The target, a probable nicotinate-nucleotide adenylyltransferase from Bacillota: MIVIFGGSFNPPTIAHYQIANHILKQIDCDKFYFLPVGDRYPKKGLISSVHRVAMLKLVCEHLTNTFVSTIEVEAKKVLTTFETLTLVKSQYPNEEIAFVIGADNLEDLPNWVQYEQLIQNYKLIVFRRDDIDVDEIIHRQFKTFEHQFILLDSFEKMNVSSTEYRENLDRSDLVLNCVDQYVQQHQLYGRGE

The starting design, a 63-residue minibinder: MSKRYVYILHFIYYEGDELDTVAKVYDDLSEVRSTIHHFFEFAGMEGGIRLRRIFIEERELEQ

This is the structural model for those sequences.
């Protein structure tokens, strides 16, 4: 199974690491990919993918069978999720492909581009949240596709965001030490000398 | 012979309680459409993003 974890990773946080680590412990992954958005993605304060990819590679050094995919970084346009997964499948035509979503994505999932082909062709790894009954949502909205969902066990995750790190110069604890050192060295997010 | 246009796509959105504004330039409307889709799909994956306004400006490029 090839697992795809998409995100801005601006920077990668302890939360991203914890989600990846939990998936790697529960699911037999042949390869796990962090898949950062390209530089054309419309988000305030998104730093160059050169730095975001470099920081993700440092995170991968702390995980097994984990890599960085540059499919969206190298794309000539902003891709939909279905287009990205189509490109992943072309690289692994004989592998099962899964992608990671949070429980709060589920209600909007039917509105995604080519939703029916997406959910028929790809597994969805759902990380739970305490305030969302994922089992109820899947039974109610996705009954014919219930077998496409892989539900992760609950786990302790730091409730932190990349925005919190970027906005709070004293919160070096929100990222792996190697990521914080990279940020300091390259004077990113108003940090370093 | 033909005029060349670019498209400026503006997003105004909440991230938590903060109101953010971003603008990006795209070469064609196909990319504008895919960007809007990716924004919504990805906003759901990252959480905490609530869109307030999207709008598009067409600008002619000189020479």
């Amino acid at each position: 199974m090839i697992v795809i974890f998409g995100g801005s990773f601006n920077p990668p946080t302890i939360a991203h690491y914890q989600i990846a680590n939990h998936i790697l412990k529960q699911i037999d992954c042949d390869k796990f990919y962090f898949l950062p958005v390209g530089d054309r993605y419309p988000k305030k304060g998104l730093i160059s993918s050169v730095h975001r990819v470099a920081m993700l590679k440092l995170v991968c050094e702390h995980l097994t069978n984990t890599f960085v995919s540059t499919i969206e970084v190298e794309a000539k346009k902003v891709l939909t999720t279905f287009e990205t997964l189509t490109l992943v499948k072309s690289q692994y035509p004989n592998e099962e492909i899964a992608f990671v979503i949070g429980a709060d994505n589920l209600e909007d999932l039917p509105n995604w581009v080519q939703y029916e082909q997406l959910i028929q062709n790809y597994k969805l790894i759902v990380f739970r949240r305490d305030d969302i009954d994922v089992d109820e949502i899947i039974h109610r909205q996705f009954k014919t596709f219930e077998h496409q969902f892989i539900l992760l066990d609950s786990f302790e995750k730091m409730n932190v965001s990349s925005t919190e790190y970027r906005e709070n110069l004293d919160r070096s604890d929100l990222v792996l030490n190697c990521v914080d050192q990279y940020v300091q060295q390259h004077q990113l997010y108003g940090r370093g000398e | 012979m033909s005029k060349r246009y670019v498209y400026i796509l503006h997003f105004i959105y909440y991230e938590g309680d903060e109101l953010d504004t971003v603008a990006k330039v795209y070469d064609d409307l196909s990319e504008v459409r895919s960007t809007i889709h990716h924004f919504f799909e990805f906003a759901g994956m990252e959480g905490g993003i609530r869109l307030r306004r999207i709008f598009i400006e067409e600008r002619e490029l000189e020479q």

The site was built largely from target loops. The binder's first two strands lay against the target's basic R40–K44 stretch, while its helix ran past target V78–T81 toward W112 and G6. All structures were computed rather than measured, as was every verdict on whether binding rose, fell or held steady. Each mutant was made from, and compared with, the best design so far, called the template.

The first mutant, H38→K with M45→N, was predicted to bind far more tightly. In the binder helix, H38 had hydrogen-bonded to target E72; lysine formed a salt bridge there, reached the backbone of target L79 and still lay along Y41 and V78. Binder M45 had rested on target I101, whereas asparagine hydrogen-bonded to target N105 and the G102 backbone. Better polar pairing at either position could explain the gain. This mutant became the template.

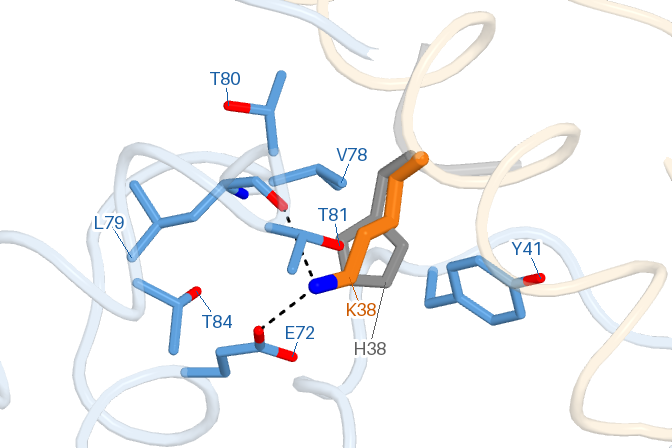
H38→K near target Y41, E72, V78 and L79, with the old side chain gray, the new one orange and target residues blue. Throughout, dashed lines are the polar contacts of just the one model drawn; some don't hold up in repeat predictions, and the text doesn't count them.

F11→L with K38→Y underperformed in silico. Leucine, in the first strand, kept phenylalanine's contact with target P42. Tyrosine spread across target V37 and L79 but offered E72 only a hydrogen bond, suggesting that added bulk did not repay the lost charge pair. Neither replacement was kept.

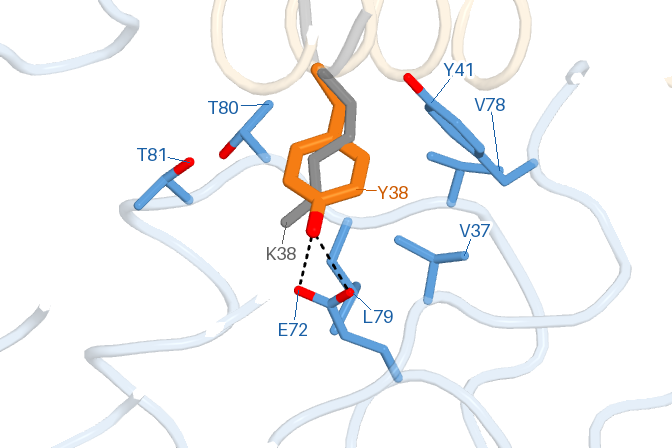
K38→Y among target V37, Y41, E72 and L79.

Together, F11→Y, D27→Q and K38→S were predicted to be severely damaging. The mutant could not be placed reliably, so its contacts were unknown. Binder loop residue D27 had only grazed target R40. Serine was probably too short to reach target E72, though a new hydroxyl near target P42 may also have mattered.

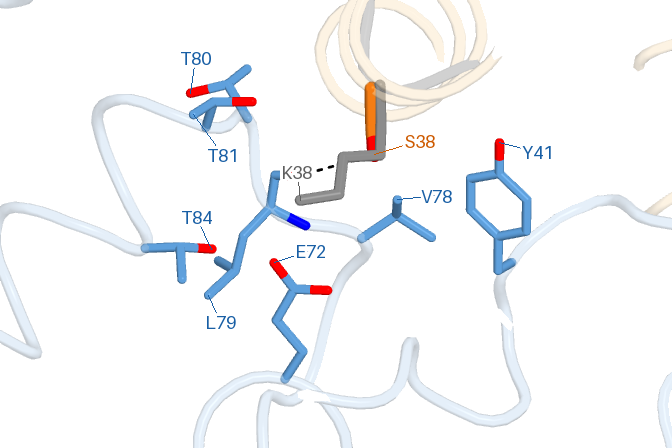
K38→S with target Y41, E72, V78 and T80.

Predicted affinity was lower for Y13→G with K38→R. Glycine removed the first strand's hydrogen bond to the backbone of target K44 and may have loosened the strand. Arginine preserved the salt bridge to target E72 but not the bond to the L79 backbone. Either loss could have contributed.

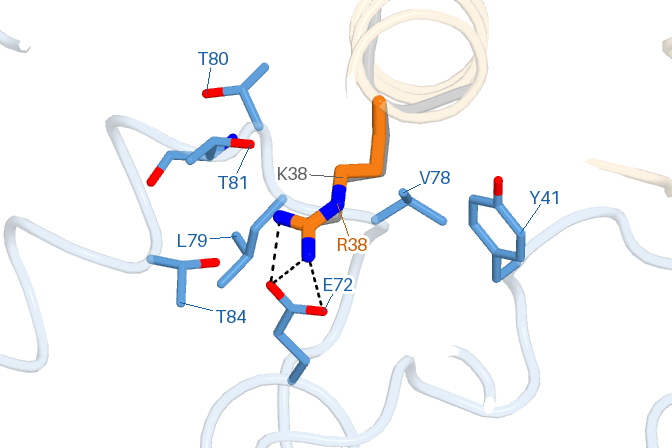
K38→R beside target Y41, E72 and L79.

E15→T with F39→H was predicted to destabilize the complex greatly. Binder E15, in the first strand, had paired with target K43 and hydrogen-bonded to T163, while helix residue F39 had only brushed target Y41 and P42. No dependable arrangement emerged, but losing the carboxylate seemed the likelier cause.

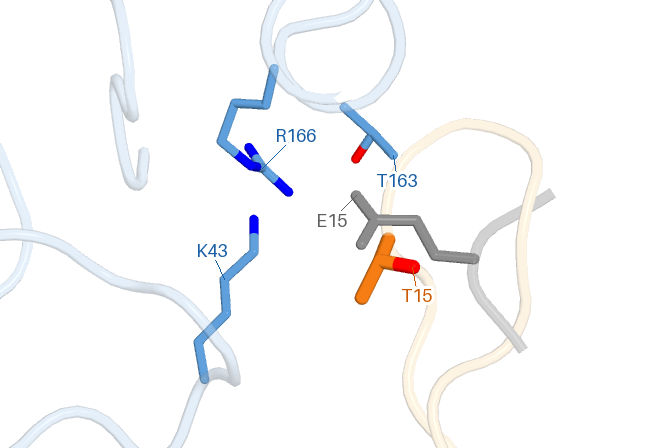
E15→T with target K43, T163 and R166.

The mutant carrying F11→L and D27→Q outperformed the template in silico and took its place. Leucine again met target P42, glutamine made no lasting contact, and binder E46 settled against target S8. These small shifts did not clearly explain the gain. The result did point to K38→Y as the liability when it accompanied F11→L earlier.

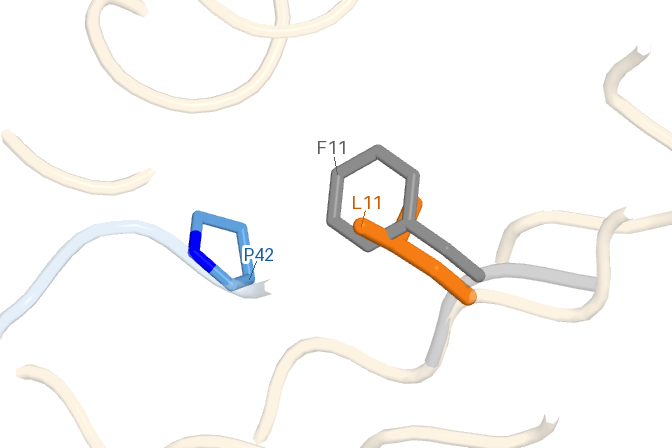
F11→L beside target P42.

E31→V with T35→P was predicted to bind far more weakly. In the template helix, E31 formed a salt bridge with target R40 and a hydrogen bond to the V78 backbone, and binder T35 sat against target P42 and V78. The mutant's placement was uncertain, but valine could make neither polar interaction, and proline probably distorted the helix.

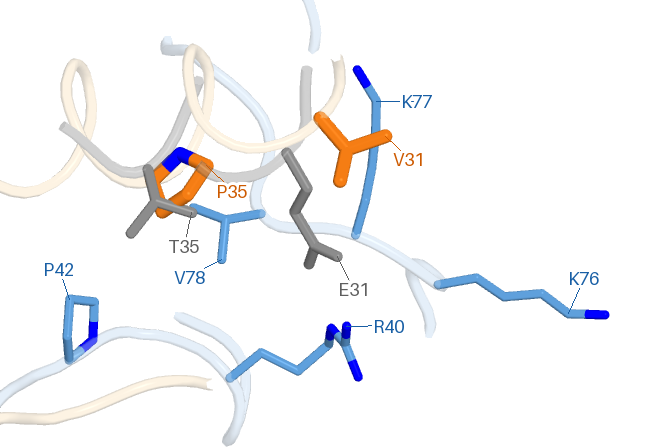
E31→V and T35→P, overlaid on the template's pose, with target R40, P42, K77 and V78.

For D20→A with E41→L, predicted affinity was much lower. Binder D20, in the second strand, had leaned on target K44. Helix residue E41 had hydrogen-bonded to the target's T81 side chain and the backbones of T81 and V113, while lying against W112. Leucine could not accept those bonds, a plausible cause, although the new contacts could not be established.

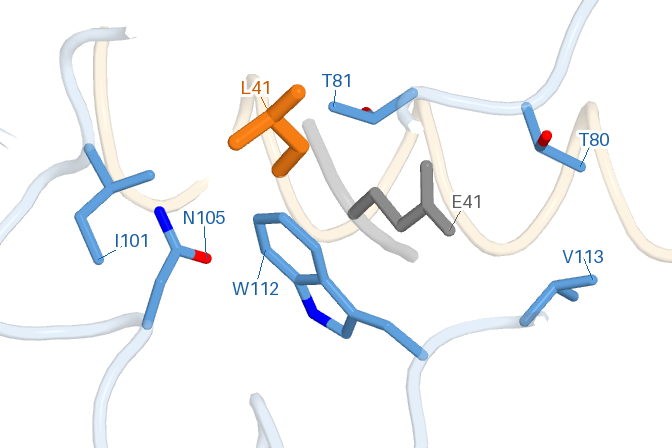
E41→L with target T81, W112 and V113.

The combination of E18→N, D20→Q and E41→W underperformed badly in silico. On the second strand, N18 exchanged a like-charge approach to target E167 for a hydrogen bond, while Q20 scarcely reached target K44. Tryptophan found target L35, F99 and the V100 backbone but gave up the hydrogen bonds to T81 and V113. New hydrophobic contact apparently did not compensate.

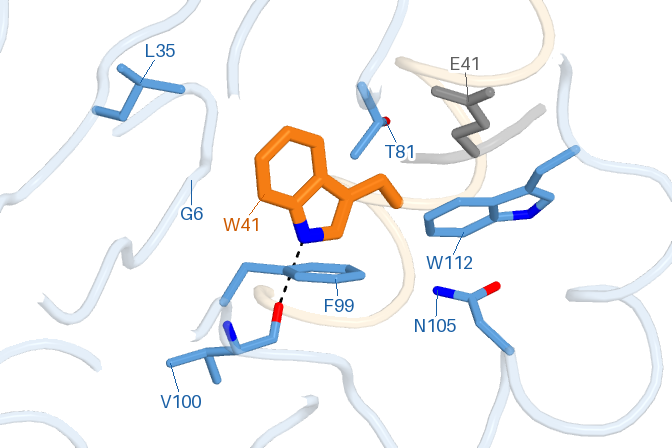
E41→W among target L35, T81, F99, V100 and W112.

E18→D with E41→D was predicted to be highly damaging. Binder D18 remained close to the like charge of target E167. Binder D41 still bonded to the side chain of target T81 but missed the T81 and V113 backbones, and binder K38 lost its bond to target L79. Since both charges were preserved, reach appeared to matter.

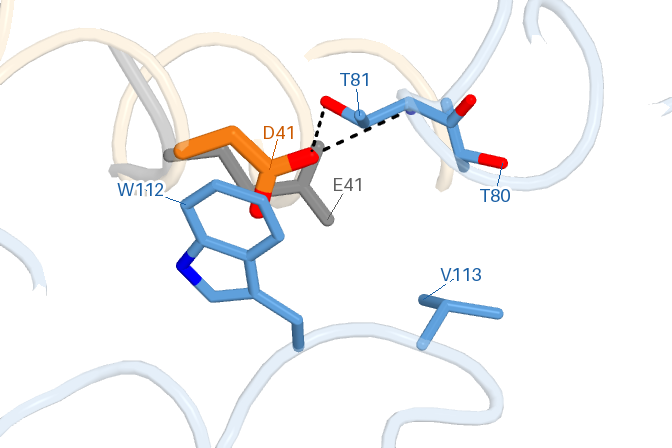
E41→D beside target T81, W112 and V113.

With E31→W and T35→W, the binder was predicted to bind much more weakly. No trustworthy complex was obtained. The replacements removed the acid that had paired with target R40, and the large rings probably crowded the helix where it approached target P42 and V78.

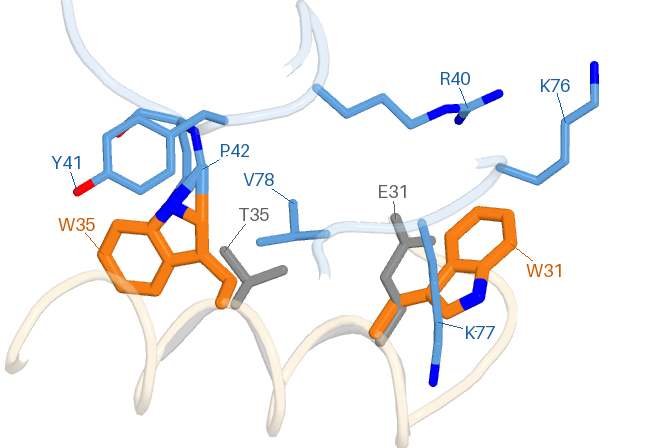
E31→W and T35→W with target R40, P42 and V78.

Predicted affinity fell steeply with E15→M and D20→F. Binder E15 had by now formed salt bridges with target K43 and R166, and binder D20 lay against target K44. The new geometry was unresolved, but stripping acids from this basic patch was a likely cause, consistent with the E15→T mutant.

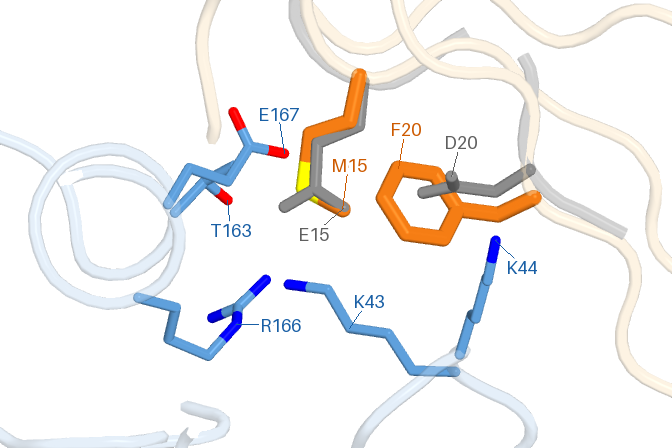
E15→M and D20→F, overlaid on the template's pose, with target K43, K44, T163 and R166.

D20→E, T35→A and F42→M were jointly predicted to be advantageous. Binder E20 stayed against target K44, though near the like charge of E167, and binder A35 retained threonine's contacts with target P42 and V78. Farther along the helix, F42 had touched target G6, G7 and V37; methionine exchanged G6 for Y41. Binder L9 gained contact with target P42, and binder N45 bonded to the target V100 backbone instead of N105, while binder S34 and K38 lost backbone bonds. Slimmer side chains may have let the helix reseat, but no single replacement could be credited. All three entered the template.

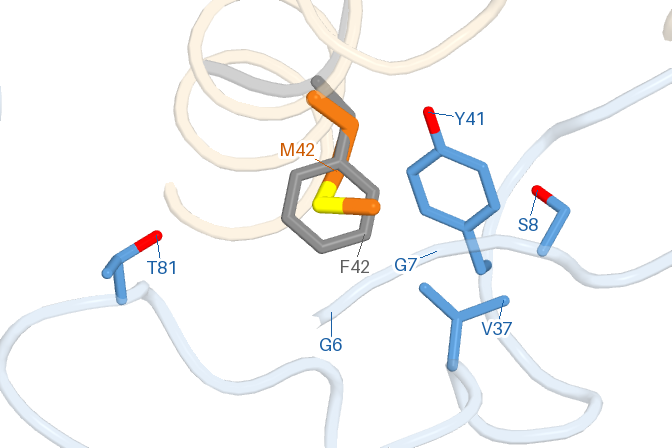
F42→M among target G6, G7, V37 and Y41.

Y5→F with F40→K was predicted to be tolerated, with little change either way. Binder position 5, in the first strand, made no persistent target contact with either residue, and helix position 40 only skimmed target D108 before and after. Both seemed peripheral, and the template was retained.

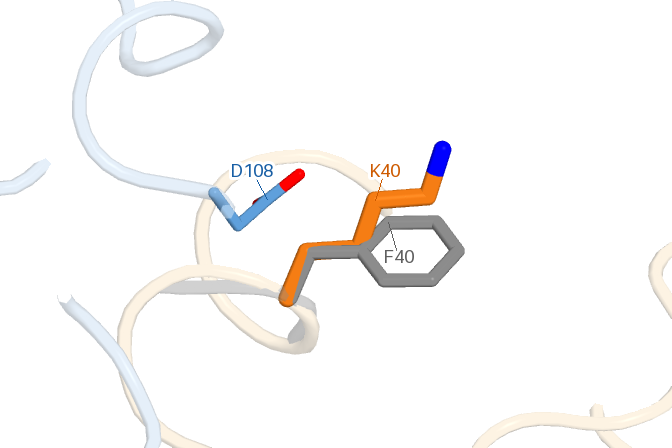
F40→K near target D108.

Y26→L with E41→Q was predicted to destabilize the complex strongly. On the second strand, Y26 had lain against target R40 and bonded to its backbone; leucine hardly reached it. Glutamine kept the bonds to target T81 but lost the one to the V113 backbone, perhaps because its amide put a donor where glutamate had an acceptor. Binder E15 also lost its salt bridge to target R166, so the blame could not be apportioned.

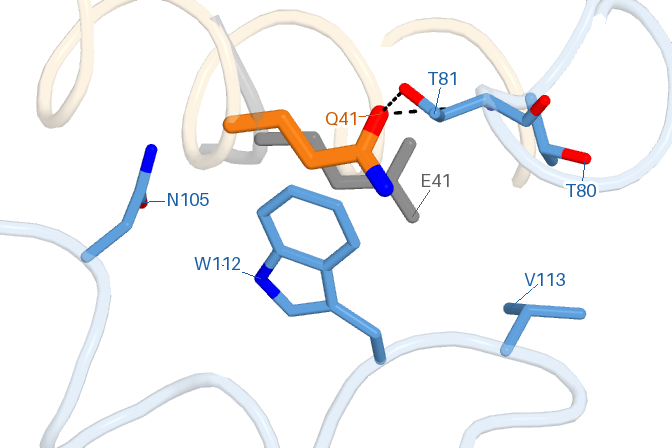
E41→Q beside target T81, N105, W112 and V113.

The best design overall carried F11→L, D20→E, D27→Q, T35→A, H38→K, F42→M and M45→N. Its interface was modelled with confidence, and its predicted affinity was far higher than that of the start.

Its sequence: MSKRYVYILHLIYYEGDELETVAKVYQDLSEVRSAIHKFFEMAGNEGGIRLRRIFIEERELEQ

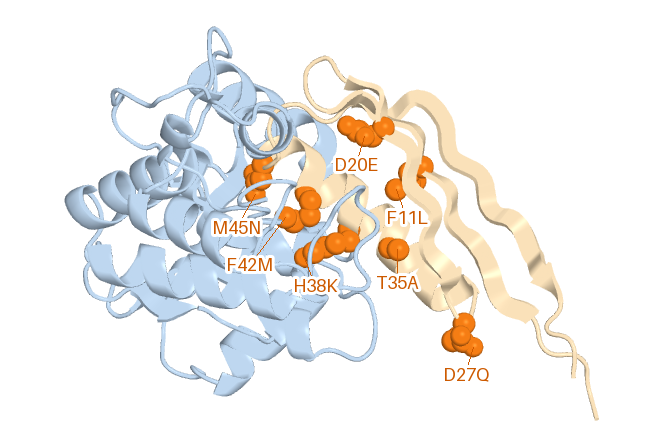
The final complex, with the target pale blue, the binder pale orange and side chains that differ from the start as orange spheres.

The predictions favored a binder helix with well-matched polar side chains: glutamate at 41 for the target T81 and V113 backbones, lysine at 38 for target E72, asparagine at 45 for the target backbone around G102, and glutamate at 31 for target R40. They also favored acids at binder 15 and 20, facing target K43, R166 and K44, and tyrosines at 13 and 26 to bond with the basic loop's backbone. Modest nonpolar residues, binder L11, A35 and M42, suited the surface around target Y41 and P42. Because replacements always came in groups, these preferences remained inferences. The predictions disfavored mutants that removed those acids or tyrosines, put proline or a bulky ring at 35, or exchanged K38 or E41, even for a close chemical relative.